Student: This site mixes exposed hydrophobic side chains with lysines and acidic residues, nearly all on loops. How can an antibody Fv cover the greasy parts while satisfying the charges?

The target is a bacterial DUF4280 domain-containing protein: MKPLLIQGTMLKCSFGSAPAPLMVLPDKKVNSMLPVAVSADHVPFLNILPFGMCSNPANPMVMAATAAAMGALTPVPCIPCTAEAWSGACGKVKVKGKPALNLDARLNCLYGGSIQAAAPMQPTVLL

The starting Fv is: VH: QVQLVESGAEVKKPGSSVKVSCKASGGSIDDDFVSWVRQAPGQGPEWMGGIVPNSDVTKYAPKFQGRVTITADDFAGTVYMELSSLRSEDTAMYYCAKTEGGDIQKGMDVWGKGTTVTVSS VL: QSVLTQPPSVSAAPGQKVTISCSGSSSNIGYGKVSWYQQLPGTAPKLLIYDNNKRPSGIPDRFSGSKSGTSATLGITGLQTGDEADYYCGTLQLLDGLEFVFGGGTKLTVL

Backbone model:
């Protein structure tokens, strides 16, 4: 059984320069210090925060910055364009009727990045 | 069938503040994204910001950042919007509106009837 | 000035079809999902279309939506005099954070 993702789980983007924490909005009715993430937790700037700089050459803003730099690949600030919900979520565990996320969950950014949980550094996040 | 009702119309002087309430009935808004949208006479709607009441997480349009404060009352099913440093161009119809769940990109499926705020000297 | 551009007005006869366009950019329509609103005179806006092309319960199927690239289109067939209203597109704009934006609006006249 793979660990569930929770509030603050570090995410990585395949073209991002830095990890970012997954934001699972608190729920006053559920007395949980670390709420479990679900497939609906994909809203840009609400659940999914920027991954530093984006280096994807196919990102139009990177293309423009690179052209301005005479062809030297030039990253730009990440905009997490995550319009669709998480895929690969655990179907057996649901919270508020939505599948819970585990380490198999994947999220796509329109600018070509693939987002997933970073490997846990220490087990302190698995509780 | 959730219904939203804004508080009554207000007339304010320039430089003052206004606080408008939005009360939900016929269901819960606790997990919804509740937005405030204004519409000046003869113009289109303008999103000001919103809140998820059960989490107190807020987002504001850049134009209103620093002048608008949106809050929620845990017990009354009520959301508030306070706009400070009022000017004549803040004269508008103010609506509360909600999106089911927290995903605001799905748009606003329930709207209040609106309330007028008039700013005049 | 709205970042989503709509024609200021359109008109057609009863029973005909109209389309209303909404032009944006890669930071709004290009990434995301468009919703459409009808505002009858003296009333609040009403959701007609969400997720680009889906209708809420109670919206007749003569209202349709589509999106291609950085543009969205509302289609209305079988026009009725009761369709005379202002129509707005809406979507998220992502630059430095989350903002919801509306188009400038289109006045539909049924002649």
């Amino acid at each position: 059984m793979k660990p569930l993702l929770i509030q603050g789980t570090m995410l990585k983007c395949s073209f991002g320069s830095a990890p970012a924490p997954l934001m699972v909005l608190p729920d006053k009715k559920v007395n949980s210090m670390l709420p479990v993430a679900v497939s609906a937790d994909h809203v840009p700037f609400l659940n999914i925060l920027p991954f530093g700089m984006c280096s994807n050459p196919a990102n139009p803003m990177v293309m423009a910055a690179t052209a301005a730099a005479m062809g030297a690949l030039t990253p730009v600030p990440c905009i997490p364009c995550t319009a669709e919900a998480w895929s690969g979520a655990c179907g057996k565990v649901k919270v508020k009727g939505k599948p819970a996320l585990n380490l198999d969950a994947r999220l796509n950014c329109l600018y070509g990045g693939s987002i997933q949980a970073a490997a846990p550094m220490q087990p302190t996040v698995l509780l | 069938q959730v219904q939203l009702v804004e508080s009554g119309a207000e007339v304010k002087k320039p430089g003052s503040s206004v606080k408008v309430s939005c009360k939900a009935s016929g269901g819960s808004i606790d997990d919804d994204f509740v937005s405030w949208v204004r519409q000046a006479p003869g113009q289109g709607p303008e999103w000001m910001g919103g809140i998820v009441p059960n989490s107190d997480v807020t987002k504001y349009a850049p134009k209103f950042q620093g002048r608008v404060t949106i809050t929620a009352d845990d017990f009354a099913g009520t959301v508030y919007m306070e706009l400070s440093s009022l000017r004549s161009e803040d004269t508008a119809m103010y609506y509360c509106a909600k999106t089911e769940g927290g995903d605001i990109q799905k748009g606003m499926d329930v709207w209040g009837k609106g309330t007028t705020v008039t700013v005049s000297s | 000035q709205s970042v989503l551009t709509q024609p200021p007005s359109v008109s057609a006869a009863p029973g005909q079809k109209v389309t209303i366009s909404c032009s944006g950019s890669s930071s709004n329509i290009g990434y995301g999902k468009v919703s459409w609103y009808q505002q009858l005179p003296g009333t609040a806006p009403k959701l007609l279309i969400y997720d680009n092309n889906k209708r809420p319960s109670g919206i007749p199927d003569r209202f349709s939506g589509s999106k291609s690239g950085t543009s969205a289109t509302l289609g209305i067939t079988g026009l009725q005099t009761g369709d005379e209203a202002d129509y707005y597109c809406g979507t998220l704009q992502l630059l430095d954070g989350l903002e919801f934006v509306f188009g400038g609006g289109t006045k539909l006249t049924v002649l």

Tutor: We can judge that variant by variant, bearing in mind that every structure and binding outcome here is computed, with none measured. HC and LC mark the antibody's heavy and light chains, each numbered sequentially.

Student: What does HC Q105R do?

Tutor: It is a far poorer predicted binder than the start. In CDR-H3, HC Q105 hydrogen-bonds to the backbone of target A83. The longer, charged arginine may fit badly there, but the variant has no reliable pose to inspect.

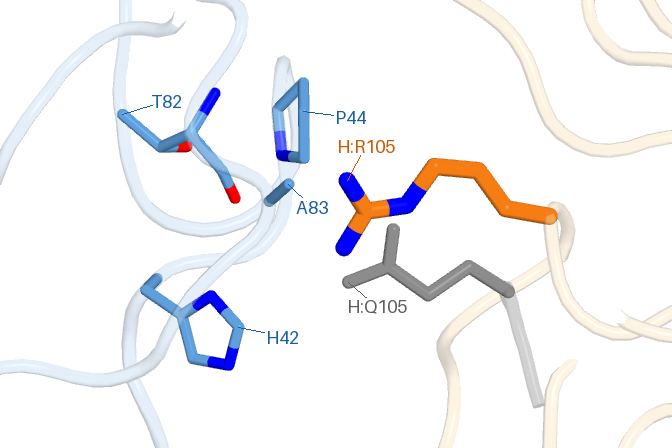
HC Q105R near target H42, P44, T82 and A83, with the old side chain gray, the new one orange and target residues blue. Each close-up shows one of several predicted models, with close polar atoms joined by dashes; a bond that most other predictions lack is treated as absent in the text.

Student: And HC S55R + LC G97S?

Tutor: The pair underperforms badly in silico. HC S55 in CDR-H2 rests against target L25 and P26, while LC G97 in CDR-L3 only grazes target F45. Arginine might crowd the first spot, but the placement is uncertain and neither mutation is tested alone.

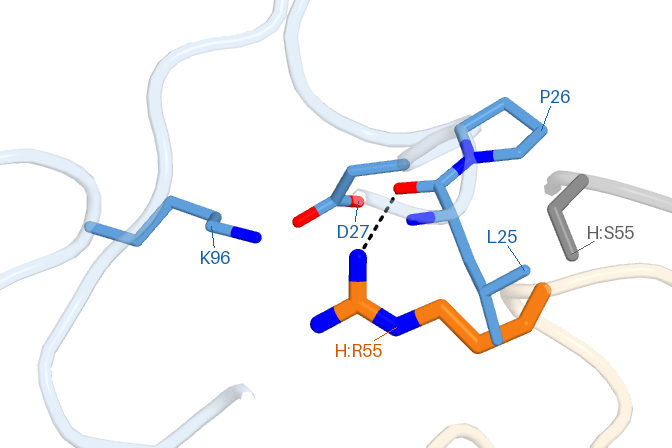
HC S55R with target L25, P26, D27 and K96.

Student: What about LC L94I?

Tutor: Predicted binding is about the same, so the start remains the current lead. This CDR-L3 position keeps target P44 and F45 and trades C81 for I79. The hydrophobic patch seems to accept either isomer.

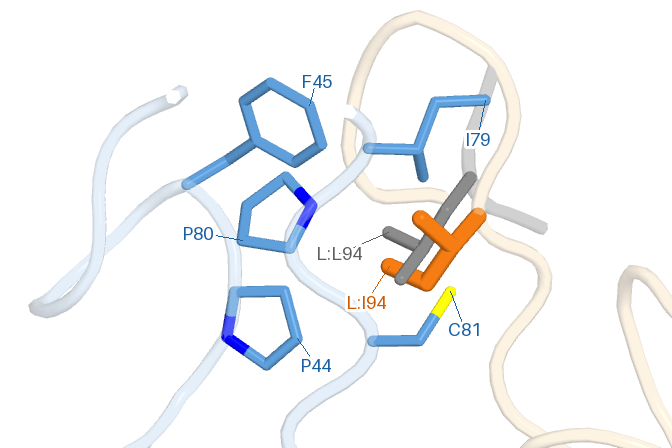
LC L94I with target P44, F45, I79, P80 and C81.

Student: How does LC K33H fare?

Tutor: It is a better predicted binder and becomes the current lead. In CDR-L1, the lysine's salt bridge to target E84 gives way to a histidine that touches target A83 and hydrogen-bonds to its backbone. LC Y31 gains contact with target T82, while HC Q105 loses its bond to A83. A compact polar ring may suit this spot better than a flexible charge.

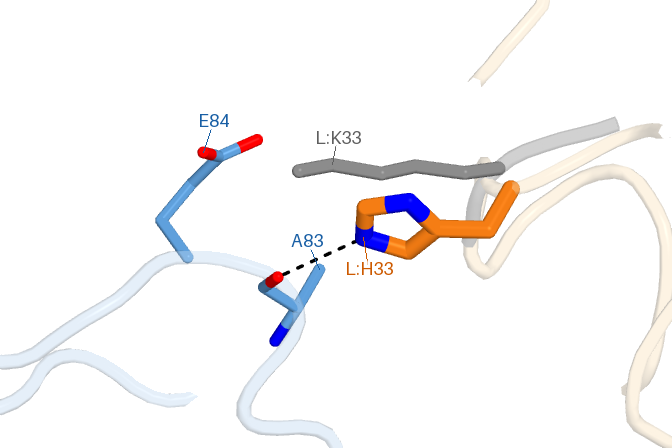
LC K33H with target A83 and E84.

Student: Then HC K59M?

Tutor: That is computed to be strongly unfavorable, and yields no trustworthy pose. HC K59 in CDR-H2 lies against target L46 and donates a hydrogen bond to the backbone of F45. Methionine offers a similar nonpolar stretch but no donor.

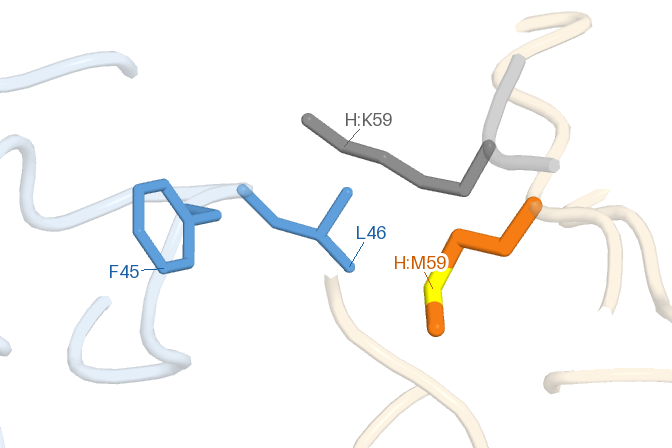
HC K59M with target F45 and L46.

Student: And HC K59V?

Tutor: It also falls far below the current lead in silico, again without a dependable pose. Valine is shorter and branched, but likewise lacks the amine. Both results suggest that hydrophobic contact with target L46 cannot replace lysine's charged, hydrogen-bonding tip.

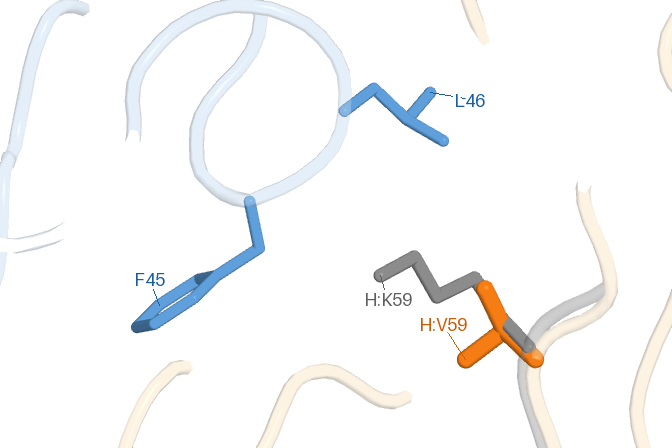
HC K59V, overlaid on the earlier design's pose, with target F45 and L46.

Student: What happens with LC L98K?

Tutor: Predicted binding is much poorer, and the placement is unresolved. LC L98 in CDR-L3 covers target F45 and L46. A charge against those nonpolar side chains would probably be costly to desolvate.

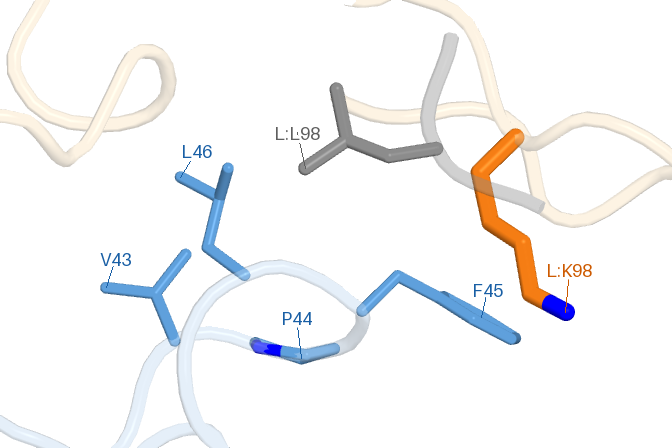
LC L98K, overlaid on the earlier design's pose, with target V43, P44, F45 and L46.

Student: How about HC N54I + LC Y31S?

Tutor: This variant outperforms the current lead in silico and replaces it. In CDR-H2, isoleucine gives up asparagine's hydrogen bond to target D27, but still touches it and keeps the backbone-to-backbone bond with K28. In CDR-L1, tyrosine contacts target P44, C81, T82 and A83, whereas serine reaches only C81. LC H33 loses its bond to A83, and LC L98 its contact with F45.

These losses hardly explain an improvement. An unfavorable approach between HC D31 and target D27 also disappears, which may help, but neither mutation can be credited separately.

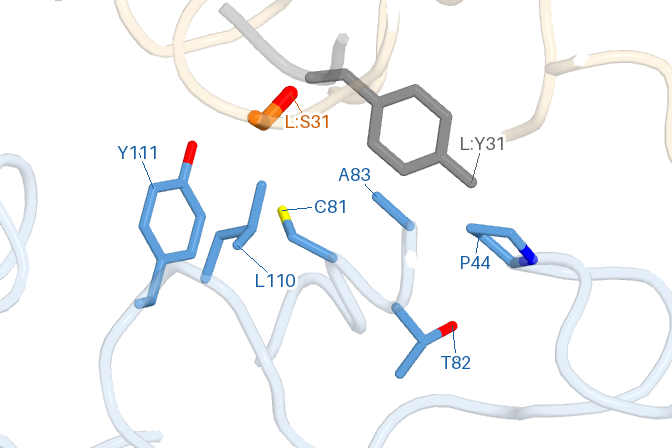
LC Y31S with target P44, C81, T82, A83, L110 and Y111.

Student: And HC I54G + HC Q105R?

Tutor: Together they are computed to be highly unfavorable. Glycine keeps the backbone bond to target K28 but loses contact with D27. HC Q105, which here touches target P44 and A83 and bonds to the T82 backbone, becomes an arginine bonding to H42 and the A83 backbone. Meanwhile HC D103 loses its own bond to H42, and HC S55 leaves target L25. Arginine's earlier result makes it a suspect, though glycine could also loosen CDR-H2.

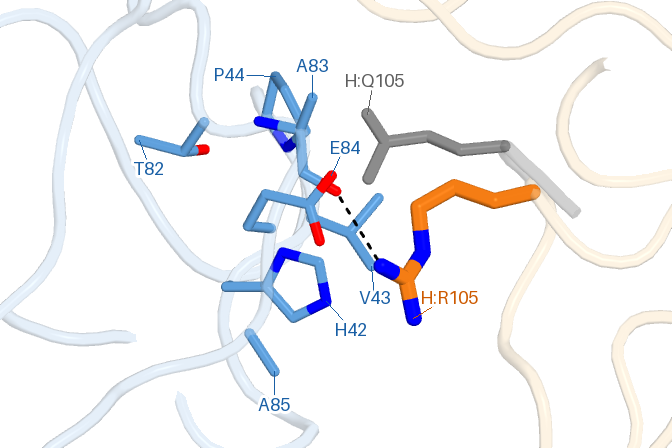
HC Q105R with target H42, V43, P44, T82, A83, E84 and A85.

Student: What does HC F33L give?

Tutor: A much poorer predicted binder, with no convincing pose. HC F33 in CDR-H1 sits against target L46. Leucine is also hydrophobic, so the ring's size or shape probably matters, perhaps also for supporting neighboring loops.

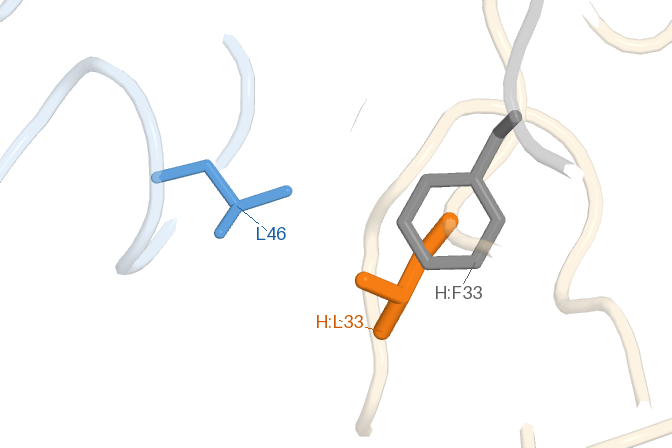
HC F33L with target L46.

Student: What about HC G102Y?

Tutor: It is computed to be favorable and becomes the current lead. The CDR-H3 glycine merely brushes target V43 and L46. Tyrosine contacts both, along with L25, A40 and D41, and hydrogen-bonds to D41, although HC F33 loses touch with L46. It appears to fill vacant space with a ring for the nonpolar surface and a hydroxyl for the polar edge.

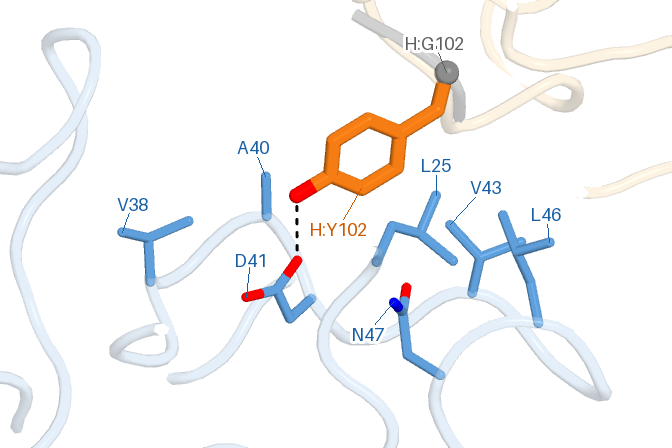
HC G102Y with target L25, V38, A40, D41, V43, L46 and N47.

Student: How does LC S31R + LC G32L + LC G97Y do?

Tutor: The trio is a better predicted binder and is carried forward. Arginine keeps serine's contact with target C81 and extends to L110 and Y111. Leucine settles against A83, which glycine scarcely reaches. Position 97 still only skims F45. Elsewhere, LC L98 gains target P44 and LC S26 loses a backbone bond to Y111. Broader coverage by CDR-L1 is a plausible cause, but the contributions are not separated.

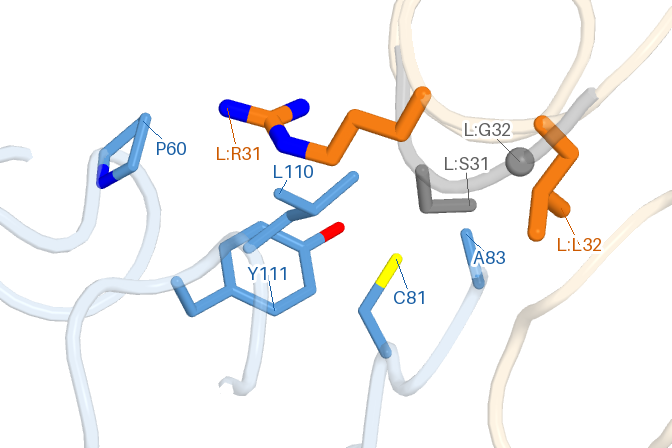
LC S31R + LC G32L with target P60, C81, A83, L110 and Y111.

Student: And LC L95A?

Tutor: It is computed to be roughly neutral and is not kept. Either side chain at this CDR-L3 position makes only glancing contact with target F45 and I79, so there seems little to lose, even though LC L98 slips off P44.

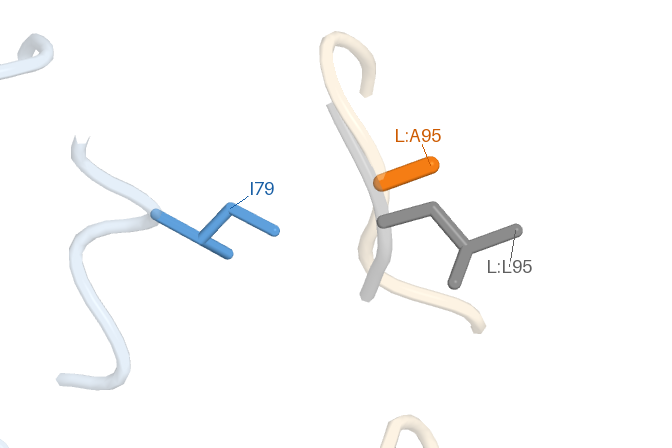
LC L95A with target I79.

Student: What of HC V52L + LC R31I + LC H33G?

Tutor: That combination underperforms severely in silico. It enlarges a CDR-H2 valine touching target L25, replaces the arginine spanning C81, L110 and Y111, and removes a histidine now hydrogen-bonded to E84. Any of these could hurt, and no credible pose distinguishes them.

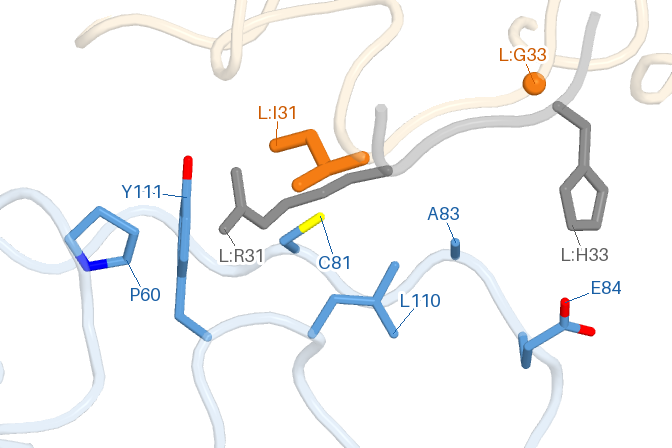
LC R31I + LC H33G with target P60, C81, A83, E84, L110 and Y111.

Student: Which design comes out best overall?

Tutor: The one carrying HC N54I + HC G102Y + LC Y31R + LC G32L + LC K33H + LC G97Y. It is a far better predicted binder than the start, with a confidently modelled interface.

Its sequence is: VH: QVQLVESGAEVKKPGSSVKVSCKASGGSIDDDFVSWVRQAPGQGPEWMGGIVPISDVTKYAPKFQGRVTITADDFAGTVYMELSSLRSEDTAMYYCAKTEGYDIQKGMDVWGKGTTVTVSS VL: QSVLTQPPSVSAAPGQKVTISCSGSSSNIGRLHVSWYQQLPGTAPKLLIYDNNKRPSGIPDRFSGSKSGTSATLGITGLQTGDEADYYCGTLQLLDYLEFVFGGGTKLTVL

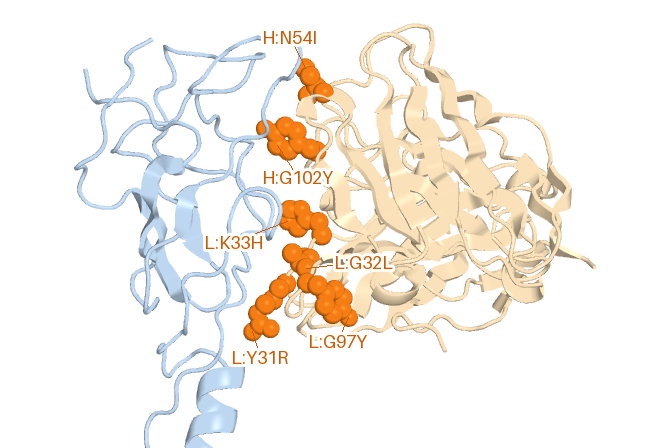
The whole final complex, with the target pale blue, the binder pale orange and side chains that differ from the start as orange spheres.

Student: So what does this target want?

Tutor: The predictions favor hydrophobic cover with well-placed polar groups. Target P44 and F45 suit aliphatic side chains at LC 94 and 98. Tyrosine at HC 102 spans target L25 and L46 while bonding to D41, and lysine at HC 59 reaches the F45 backbone. The best design also retains HC F33 and HC Q105, and covers the target from C81 to Y111's neighboring surface with LC R31 and LC L32, while LC H33 bonds to E84. HC D30, D31, D56 and D74 pair with target K28, K29 and K96 throughout the starting and best designs, though none is tested by mutation.

The predictions disfavor arginine at HC 105, lysine at LC 98, nonpolar replacements at HC 59, and shrinking HC F33 to leucine.